# Fitting a minibinder to the helices of SepF

The starting design is a 70-residue minibinder that lays its second and third helices, and the loop between them, across a helical surface of the cell division protein SepF from Fusobacterium. Every structure and effect described here is a prediction, and nothing comes from a binding experiment.

Target sequence: MKEVFSNEDDGGINNCQTVFVDPKGFADAERIADYIVKDKMITINLEFLDTKVAQRLMDFLAGAMRVKESSFVAISKKVYTIVPKSMKVHYEGKKNQKKTILEFEREE

Starting design: MSEEVKRLFEQSPFVVAHYKSLLKRGKPVEEVIGMAKYHFSILGKEKGASKEVANAAAEYIVRRLAEEVN

Folding the sequences together gives this model.
């Protein structure tokens, strides 16, 4: 079922609060960081990147997250969610924003 | 060094710690400066600093951190 105007999701990304990305290389880094700047909730699937490229991408994004004071949640080994400071989130079973960020940085 | 540059640097201690960590891991100074210019441009826009001030702050702090890491 399709509505003429609603099928475009209110003009795309500017009206979305949540973004899912499958980055294919470091060339995607600034585009993803722009979502952080715009206070989007982002779920990043790193499975298409080798480990070195994924680390470079996450090092870059970590700087943006620190400027915006975003939190960082590991969903799985290769899937992570960045949560903007303005969003209230409950983390079942742990108080994890600092710990999750530290664990990713230590893997390097 | 201008006071505007110092103020911008002092408003982002978390990202400064991040650059120090990257430099300790051996990332080239120029690569860290490049990302810092991007991050500081975000902060500068929010705090009313010019692009020139943000770039100067980014370069200043990363080069200073690199000297400390030596």
């Amino acid at each position: 079922m399709k509505e003429v105007f609603s099928n475009e999701d209110d003009g795309g990304i500017n009206n979305c609060q949540t973004v899912f990305v499958d980055p294919k290389g470091f060339a995607d880094a600034e585009r993803i960081a722009d979502y952080i700047v715009k206070d989007k909730m982002i779920t990043i699937n790193l499975e298409f990147l080798d480990t070195k490229v994924a680390q470079r991408l996450m090092d870059f994004l970590a700087g943006a997250m620190r400027v915006k004071e975003s939190s960082f949640v590991a969903i799985s080994k290769k899937v992570y969610t960045i949560v903007p400071k303005s969003m209230k989130v409950h983390y079942e079973g742990k108080k994890n924003q600092k710990k999750t960020i530290l664990e990713f940085e230590r893997e390097e | 060094m201008s006071e505007e540059v110092k103020r911008l640097f002092e408003q982002s201690p978390f990202v400064v710690a991040h650059y120090k960590s990257l430099l300790k891991r051996g990332k080239p100074v120029e690569e860290v400066i490049g990302m810092a210019k991007y991050h500081f441009s975000i902060l500068g826009k929010e705090k009313g600093a010019s692009k020139e001030v943000a770039n100067a702050a980014a370069e200043y702090i990363v080069r200073r951190l690199a000297e400390e890491v030596n």

From the binder's second helix, Phe14 and Val15 meet the target around Gly63, Arg66 and Val67. The binder's His18, Leu22 and Arg25, with Lys27 in the loop, gather around target Asp59. Along the third helix, Met35, Tyr38 and His39 surround target Phe60, while Ile42 and Leu43 cover target Val67. Salt bridges flank this stretch, joining binder Glu31 to target Arg56 and binder Glu46 to target Lys68.

## The surface around target Val67

What happens when E31R and I42V enter the third helix together? Predicted affinity falls sharply, and the starting design remains the current lead. The model cannot place this variant reliably, so there are no new contacts to read. Arginine may repel target Arg56, formerly paired with Glu31, and valine offers less than Ile42 to target Val37 and Val67, but the effects cannot be separated.

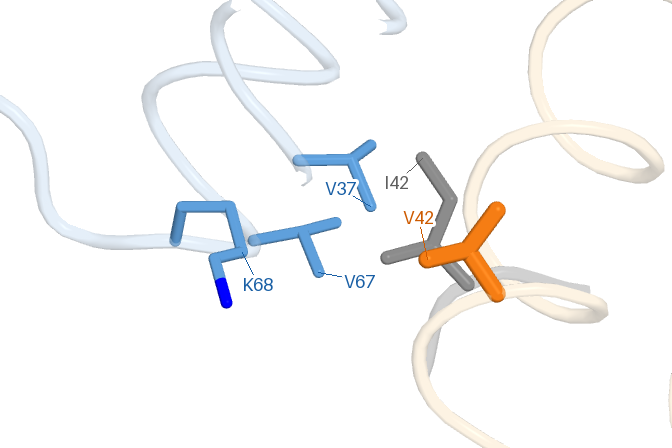
I42V, laid onto the starting design's pose, with the old side chain gray, the new one orange and target Val37, Val67 and Lys68 blue. The close-ups each come from a single predicted structure, whose polar contacts are dashed; the description keeps to bonds found in a majority of the models.

How does V15L fare in the second helix? It is predicted to improve binding, and this design becomes the current lead. Leucine keeps valine's contacts with target Gly63 and Val67, though here it leaves Arg66. Glycine has no side chain, so the longer leucine may fill the shallow space above Gly63 more fully.

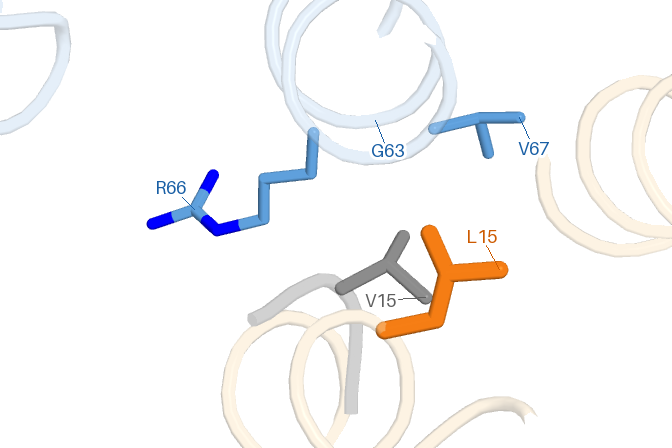
V15L beside target Gly63, Arg66 and Val67.

What about its isomer, through L15I? Predicted affinity decreases, so Leu15 stays. Isoleucine touches target Gly63 but loses Val67. Like valine, it branches right next to the backbone, which suggests that leucine's more distant branch suits this spot better.

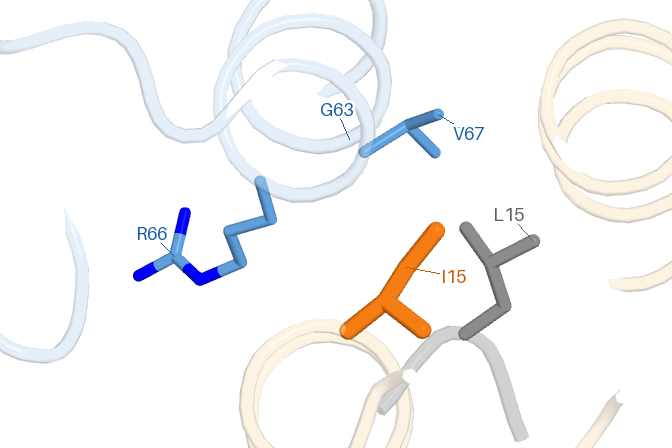
L15I with target Gly63, Arg66 and Val67.

## Around target Asp59 and Phe60

What does K27Y do in the loop? Predicted affinity increases, and Tyr27 joins Leu15 in the current lead. Lysine makes a salt bridge with target Asp59, whereas tyrosine hydrogen-bonds to it and still lies against it. With binder Arg25 already supplying a positive charge there, a stiffer hydrogen-bonding partner may be worth more than another flexible cation.

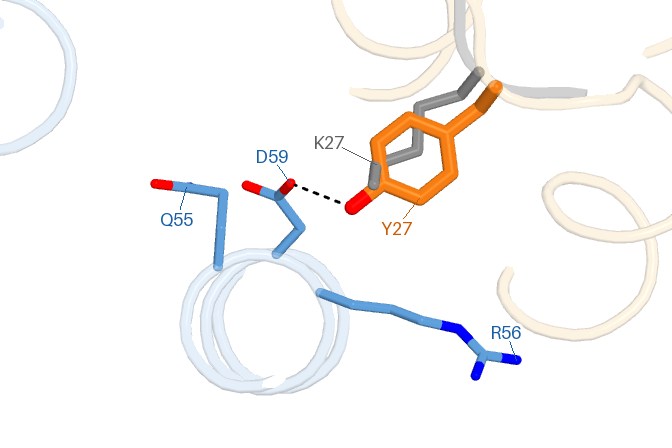
K27Y near target Gln55, Arg56 and Asp59.

How does the third helix take Y38V? The change is predicted to be harmless, though it brings no gain and is not kept. In the current lead, Tyr38 rests against target Glu30, Ala33 and Phe60 and hydrogen-bonds to Asp34. Valine retains only Phe60, so the other contacts appear dispensable.

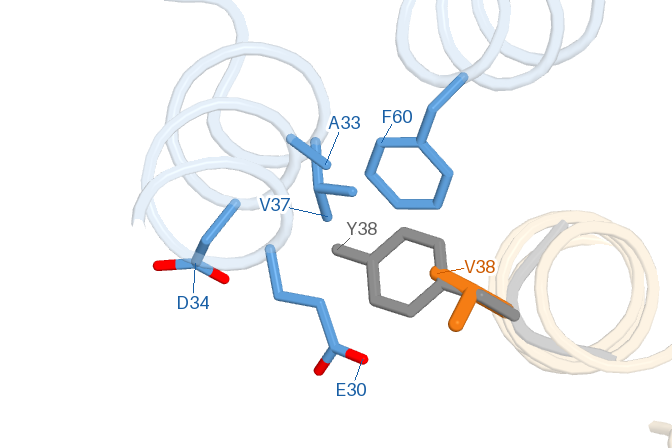
Y38V among target Glu30, Ala33, Asp34, Val37 and Phe60.

And Y38L at the same position? By the model, this design is far less likely to bind, and Tyr38 stays. Leucine touches target Glu30 and Phe60, preserving more of tyrosine's footprint than valine does. The contacts therefore do not explain the drop.

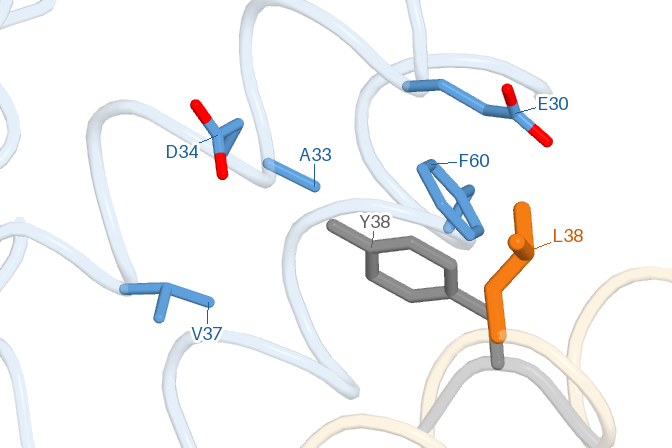
Y38L facing target Glu30, Ala33, Asp34, Val37 and Phe60.

What comes of pairing L15Y with L22G in the second helix? Together they are predicted to impair binding severely, and neither is kept. Tyr15 hydrogen-bonds to the backbone of target Gly63 but loses Val67, while Gly22 gives up leucine's contact with target Asp59. The ring may fit poorly, and glycine may loosen the helix, so either change could be responsible.

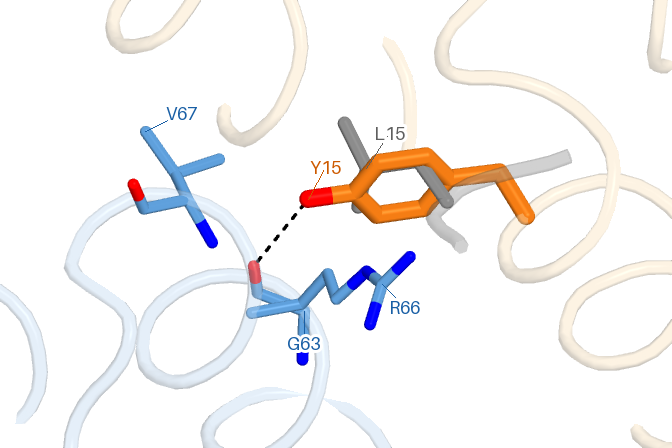
L15Y next to target Gly63, Arg66 and Val67.

What is the effect of Y38F, which removes just a hydroxyl group? Predicted affinity holds steady, and the current lead keeps tyrosine. Phenylalanine still lies against target Glu30, Ala33 and Phe60 but cannot hydrogen-bond to Asp34. As with valine, losing that polar link seems to cost little.

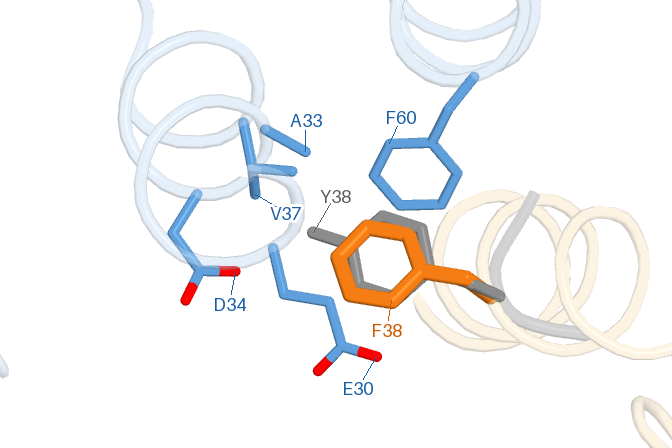
Y38F with target Glu30, Ala33, Asp34, Val37 and Phe60.

Back in the loop, how does Y27R compare? It is predicted to be harmful and is set aside. Arginine forms a salt bridge with target Asp59 but lacks tyrosine's close packing against it. Both positive residues tried here trail tyrosine, so an opposite charge is not automatically an aspartate's best partner.

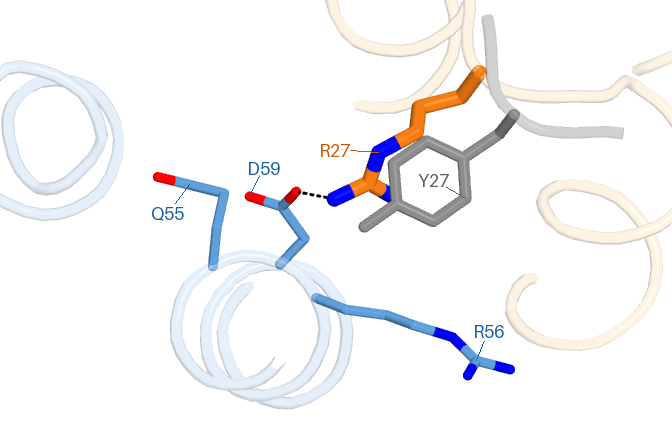
Y27R beside target Gln55, Arg56 and Asp59.

What if the ring grows, with Y27W? Predicted affinity decreases steeply, leaving Tyr27 in place. Tryptophan spreads over target Phe26, Arg56 and Asp59, but the hydrogen bond to Asp59 disappears, and binder Glu31 no longer nestles against target Arg56. Tyrosine's advantage probably lies in combining a ring of suitable size with a well-placed hydroxyl.

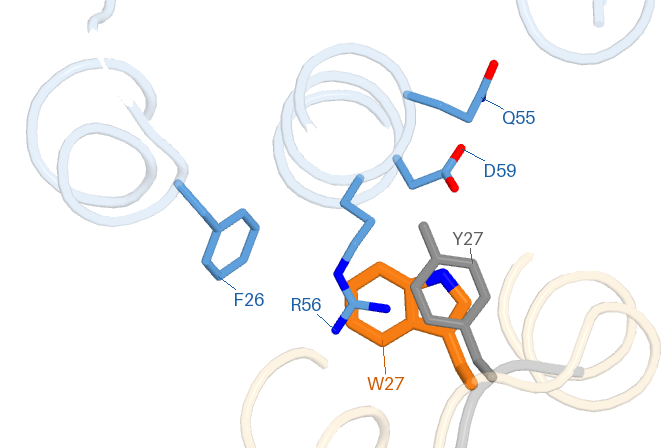
Y27W among target Phe26, Arg56, Asp59 and Gln55.

## Along the target helix from Asp59 to Arg66

How do H18N and L43P, one in each contacting helix, work out? The pair is predicted to impair binding and is dropped. His18 lies against target Asp59 and Arg66 and hydrogen-bonds to both, whereas Asn18 only grazes target Ala62 and Arg66. Pro43 keeps just a trace of leucine's contact with target Val67 and may distort its helix. This design cannot apportion the loss.

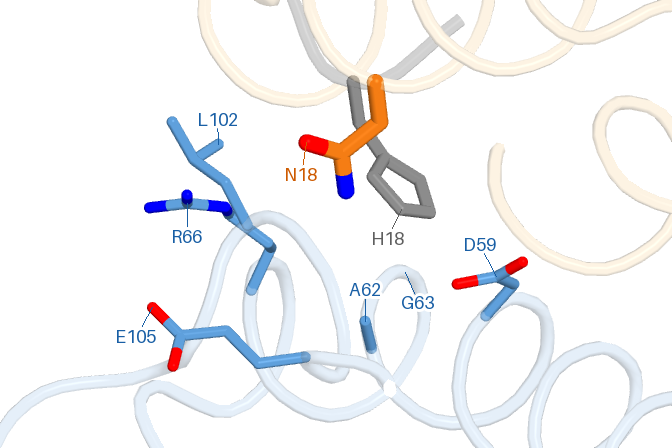
H18N near target Asp59, Ala62, Gly63 and Arg66.

What follows from F9I together with F14K? The model finds this design more likely to bind, and it becomes the current lead. Position 9, in the binder's first helix, makes no lasting contact with the target either way. Lys14 leans on target Arg66 as Phe14 does, but without the backbone hydrogen bond. The contacts do not account for the gain, and neither change can take the credit alone.

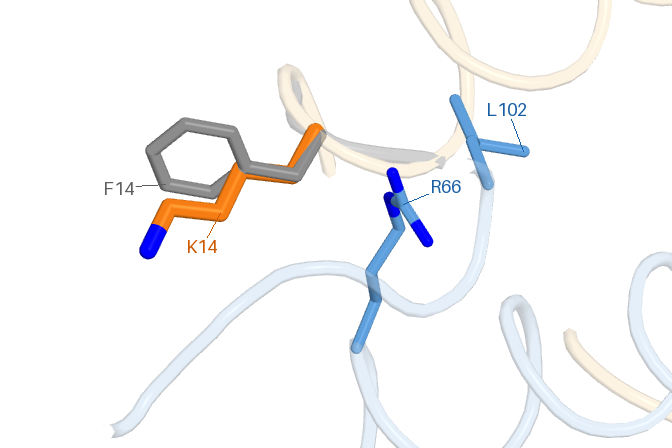
F14K with target Arg66 and Leu102.

How does the second helix respond to H18Q plus R25S? Predicted affinity decreases, so the current lead stands. Gln18 hydrogen-bonds to target Arg66 and the backbone of Asp59 and Gly63, yet lacks histidine's packing. Ser25 loses arginine's salt bridge to target Asp59. The added hydrogen bonding apparently fails to make up for what the pair removes.

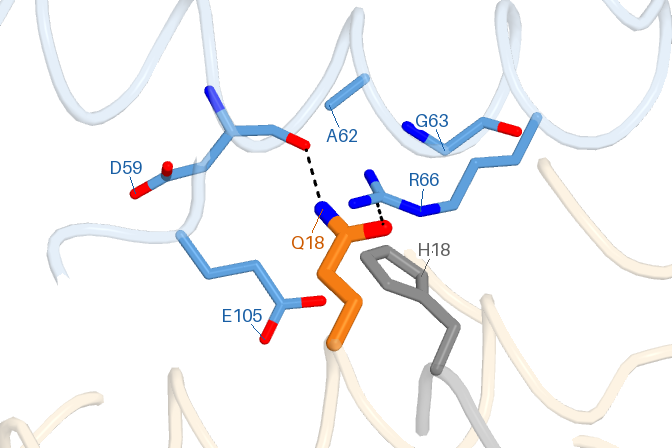
H18Q beside target Asp59, Ala62, Gly63 and Arg66.

And R25A combined with M35L? This pair is predicted to be very harmful, and neither change carries forward. Ala25 cannot bridge to target Asp59. Leu35 touches target Phe60 as methionine does, while binder Tyr38 loses hydrogen bonding to the side chain of target Asp34. Both designs lacking Arg25 suffer, which hints that its salt bridge matters, although neither isolates it.

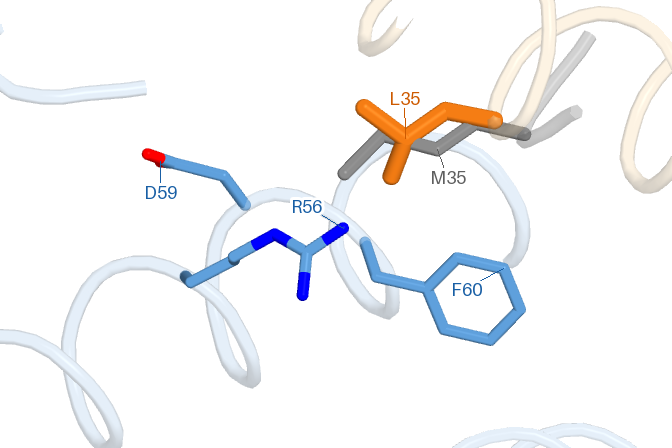
M35L facing target Arg56, Asp59 and Phe60.

## The stretch from target Arg66 to Lys68

What does E46V do, farther along the third helix? Predicted binding is about the same, and the current lead keeps Glu46. Valine gives up the salt bridge to target Lys68 and finds no stable contact in its place. That bridge may add little because water competes for both charges.

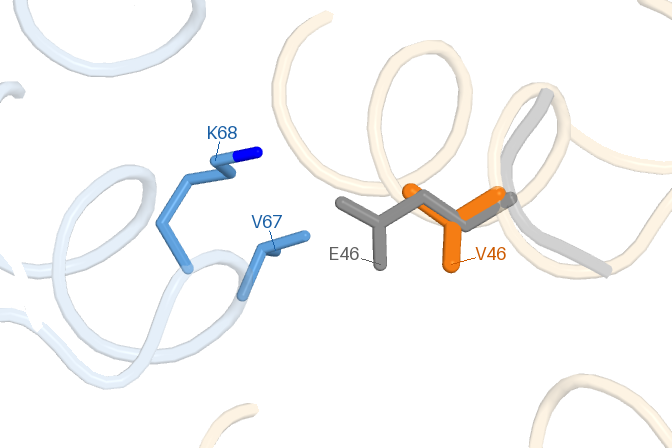
E46V near target Val67 and Lys68.

How about an aromatic residue there, with E46F? The change is predicted to be neutral and is not adopted. Phenylalanine trades the salt bridge for contact with target Val67 and Lys68. Charged, small and aromatic side chains all fare alike, suggesting a permissive position.

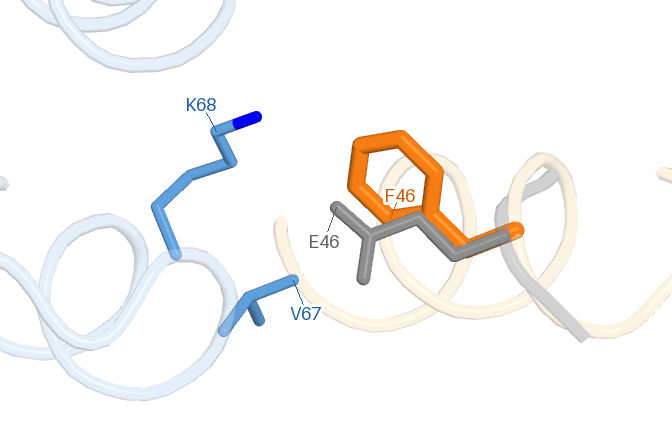
E46F alongside target Val67 and Lys68.

What happens when L15Y comes with L43E? Predicted affinity drops a long way, and both leucines stay. Tyr15 touches target Arg66 and Val67 but leaves Gly63, while Glu43 scarcely reaches target Val67, a hydrophobic partner better matched to leucine. A new salt bridge from binder Lys14 to target Glu69 does not rescue the design. Tyr15 appears in both this steep loss and an earlier one, but never alone.

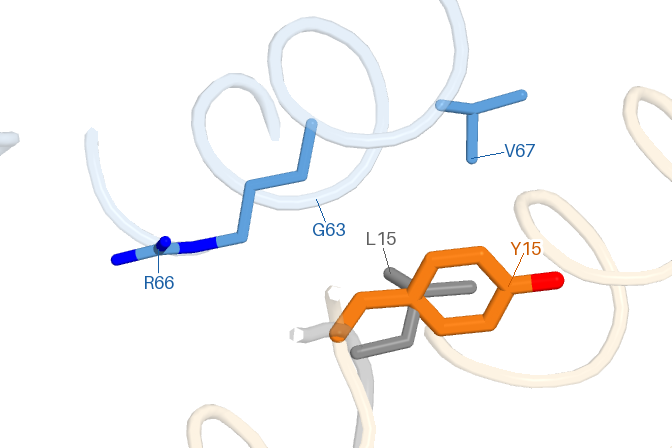
L15Y against target Gly63, Arg66 and Val67.

Where does L43F alone leave the design? It is about as likely to bind, by the model, and Leu43 is retained. Phenylalanine covers target Val67 just as leucine does, so the position seems to accept hydrophobic side chains of different shapes.

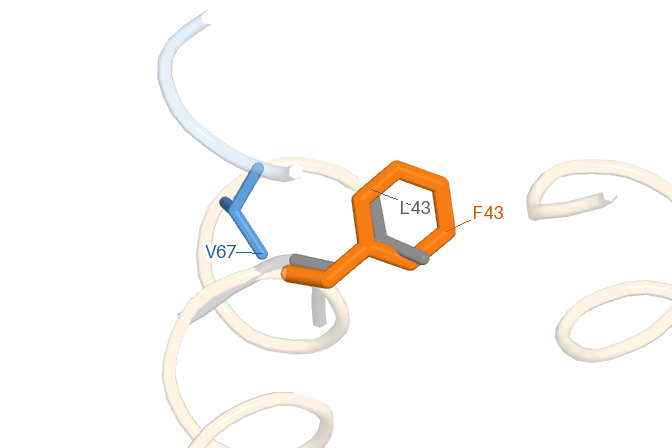
L43F next to target Val67.

Does reversing a charge with K14D make a difference? Predicted affinity hardly moves, and Lys14 stays. Aspartate touches target Arg66 as lysine does, without forming a salt bridge. The sign of the charge appears unimportant here, despite the neighboring arginine.

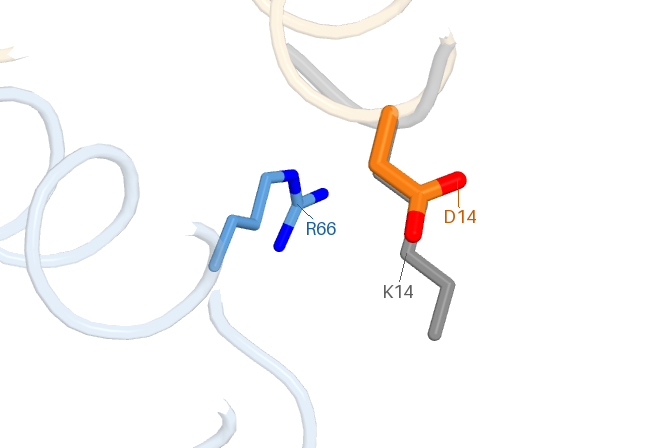
K14D beside target Arg66.

## The whole interface

The best design overall carries F9I, F14K, V15L and K27Y. Its predicted binding is far better than the starting design's, and its interface is modelled with confidence.

Final design: MSEEVKRLIEQSPKLVAHYKSLLKRGYPVEEVIGMAKYHFSILGKEKGASKEVANAAAEYIVRRLAEEVN

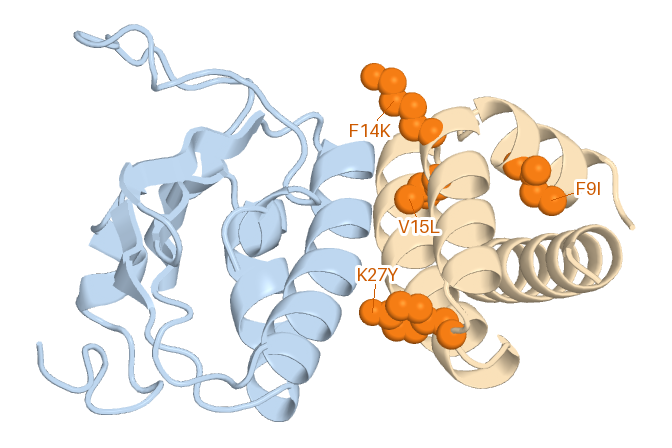
The final complex, with the target pale blue, the binder pale orange and the side chains changed by F9I, F14K, V15L and K27Y as orange spheres.

The predictions favor a binder that covers target Gly63 and Val67 with hydrophobic side chains and surrounds target Asp59 with close-fitting polar partners. On the binder, that means leucine at position 15, ahead of valine or isoleucine, and leucine or phenylalanine at 43. Position 27 does best with tyrosine, which both touches and hydrogen-bonds to the aspartate. His18 and Arg25 look worth keeping, as do Leu22, Glu31, Met35 and Ile42, although that evidence comes only from paired changes. His39 sits centrally against target Phe60, Gly63 and Ala64 but is never varied.

Other binder positions allow more freedom: 14 takes either charge, 46 does without its salt bridge, and 38 accepts tyrosine, phenylalanine or valine. The predictions argue most clearly against leucine at 38, tryptophan or arginine at 27, and isoleucine at 15. With less certainty, they also discourage tyrosine at 15, a positive charge facing target Arg56, a negative charge against target Val67, and glycine or proline within the contacting helices.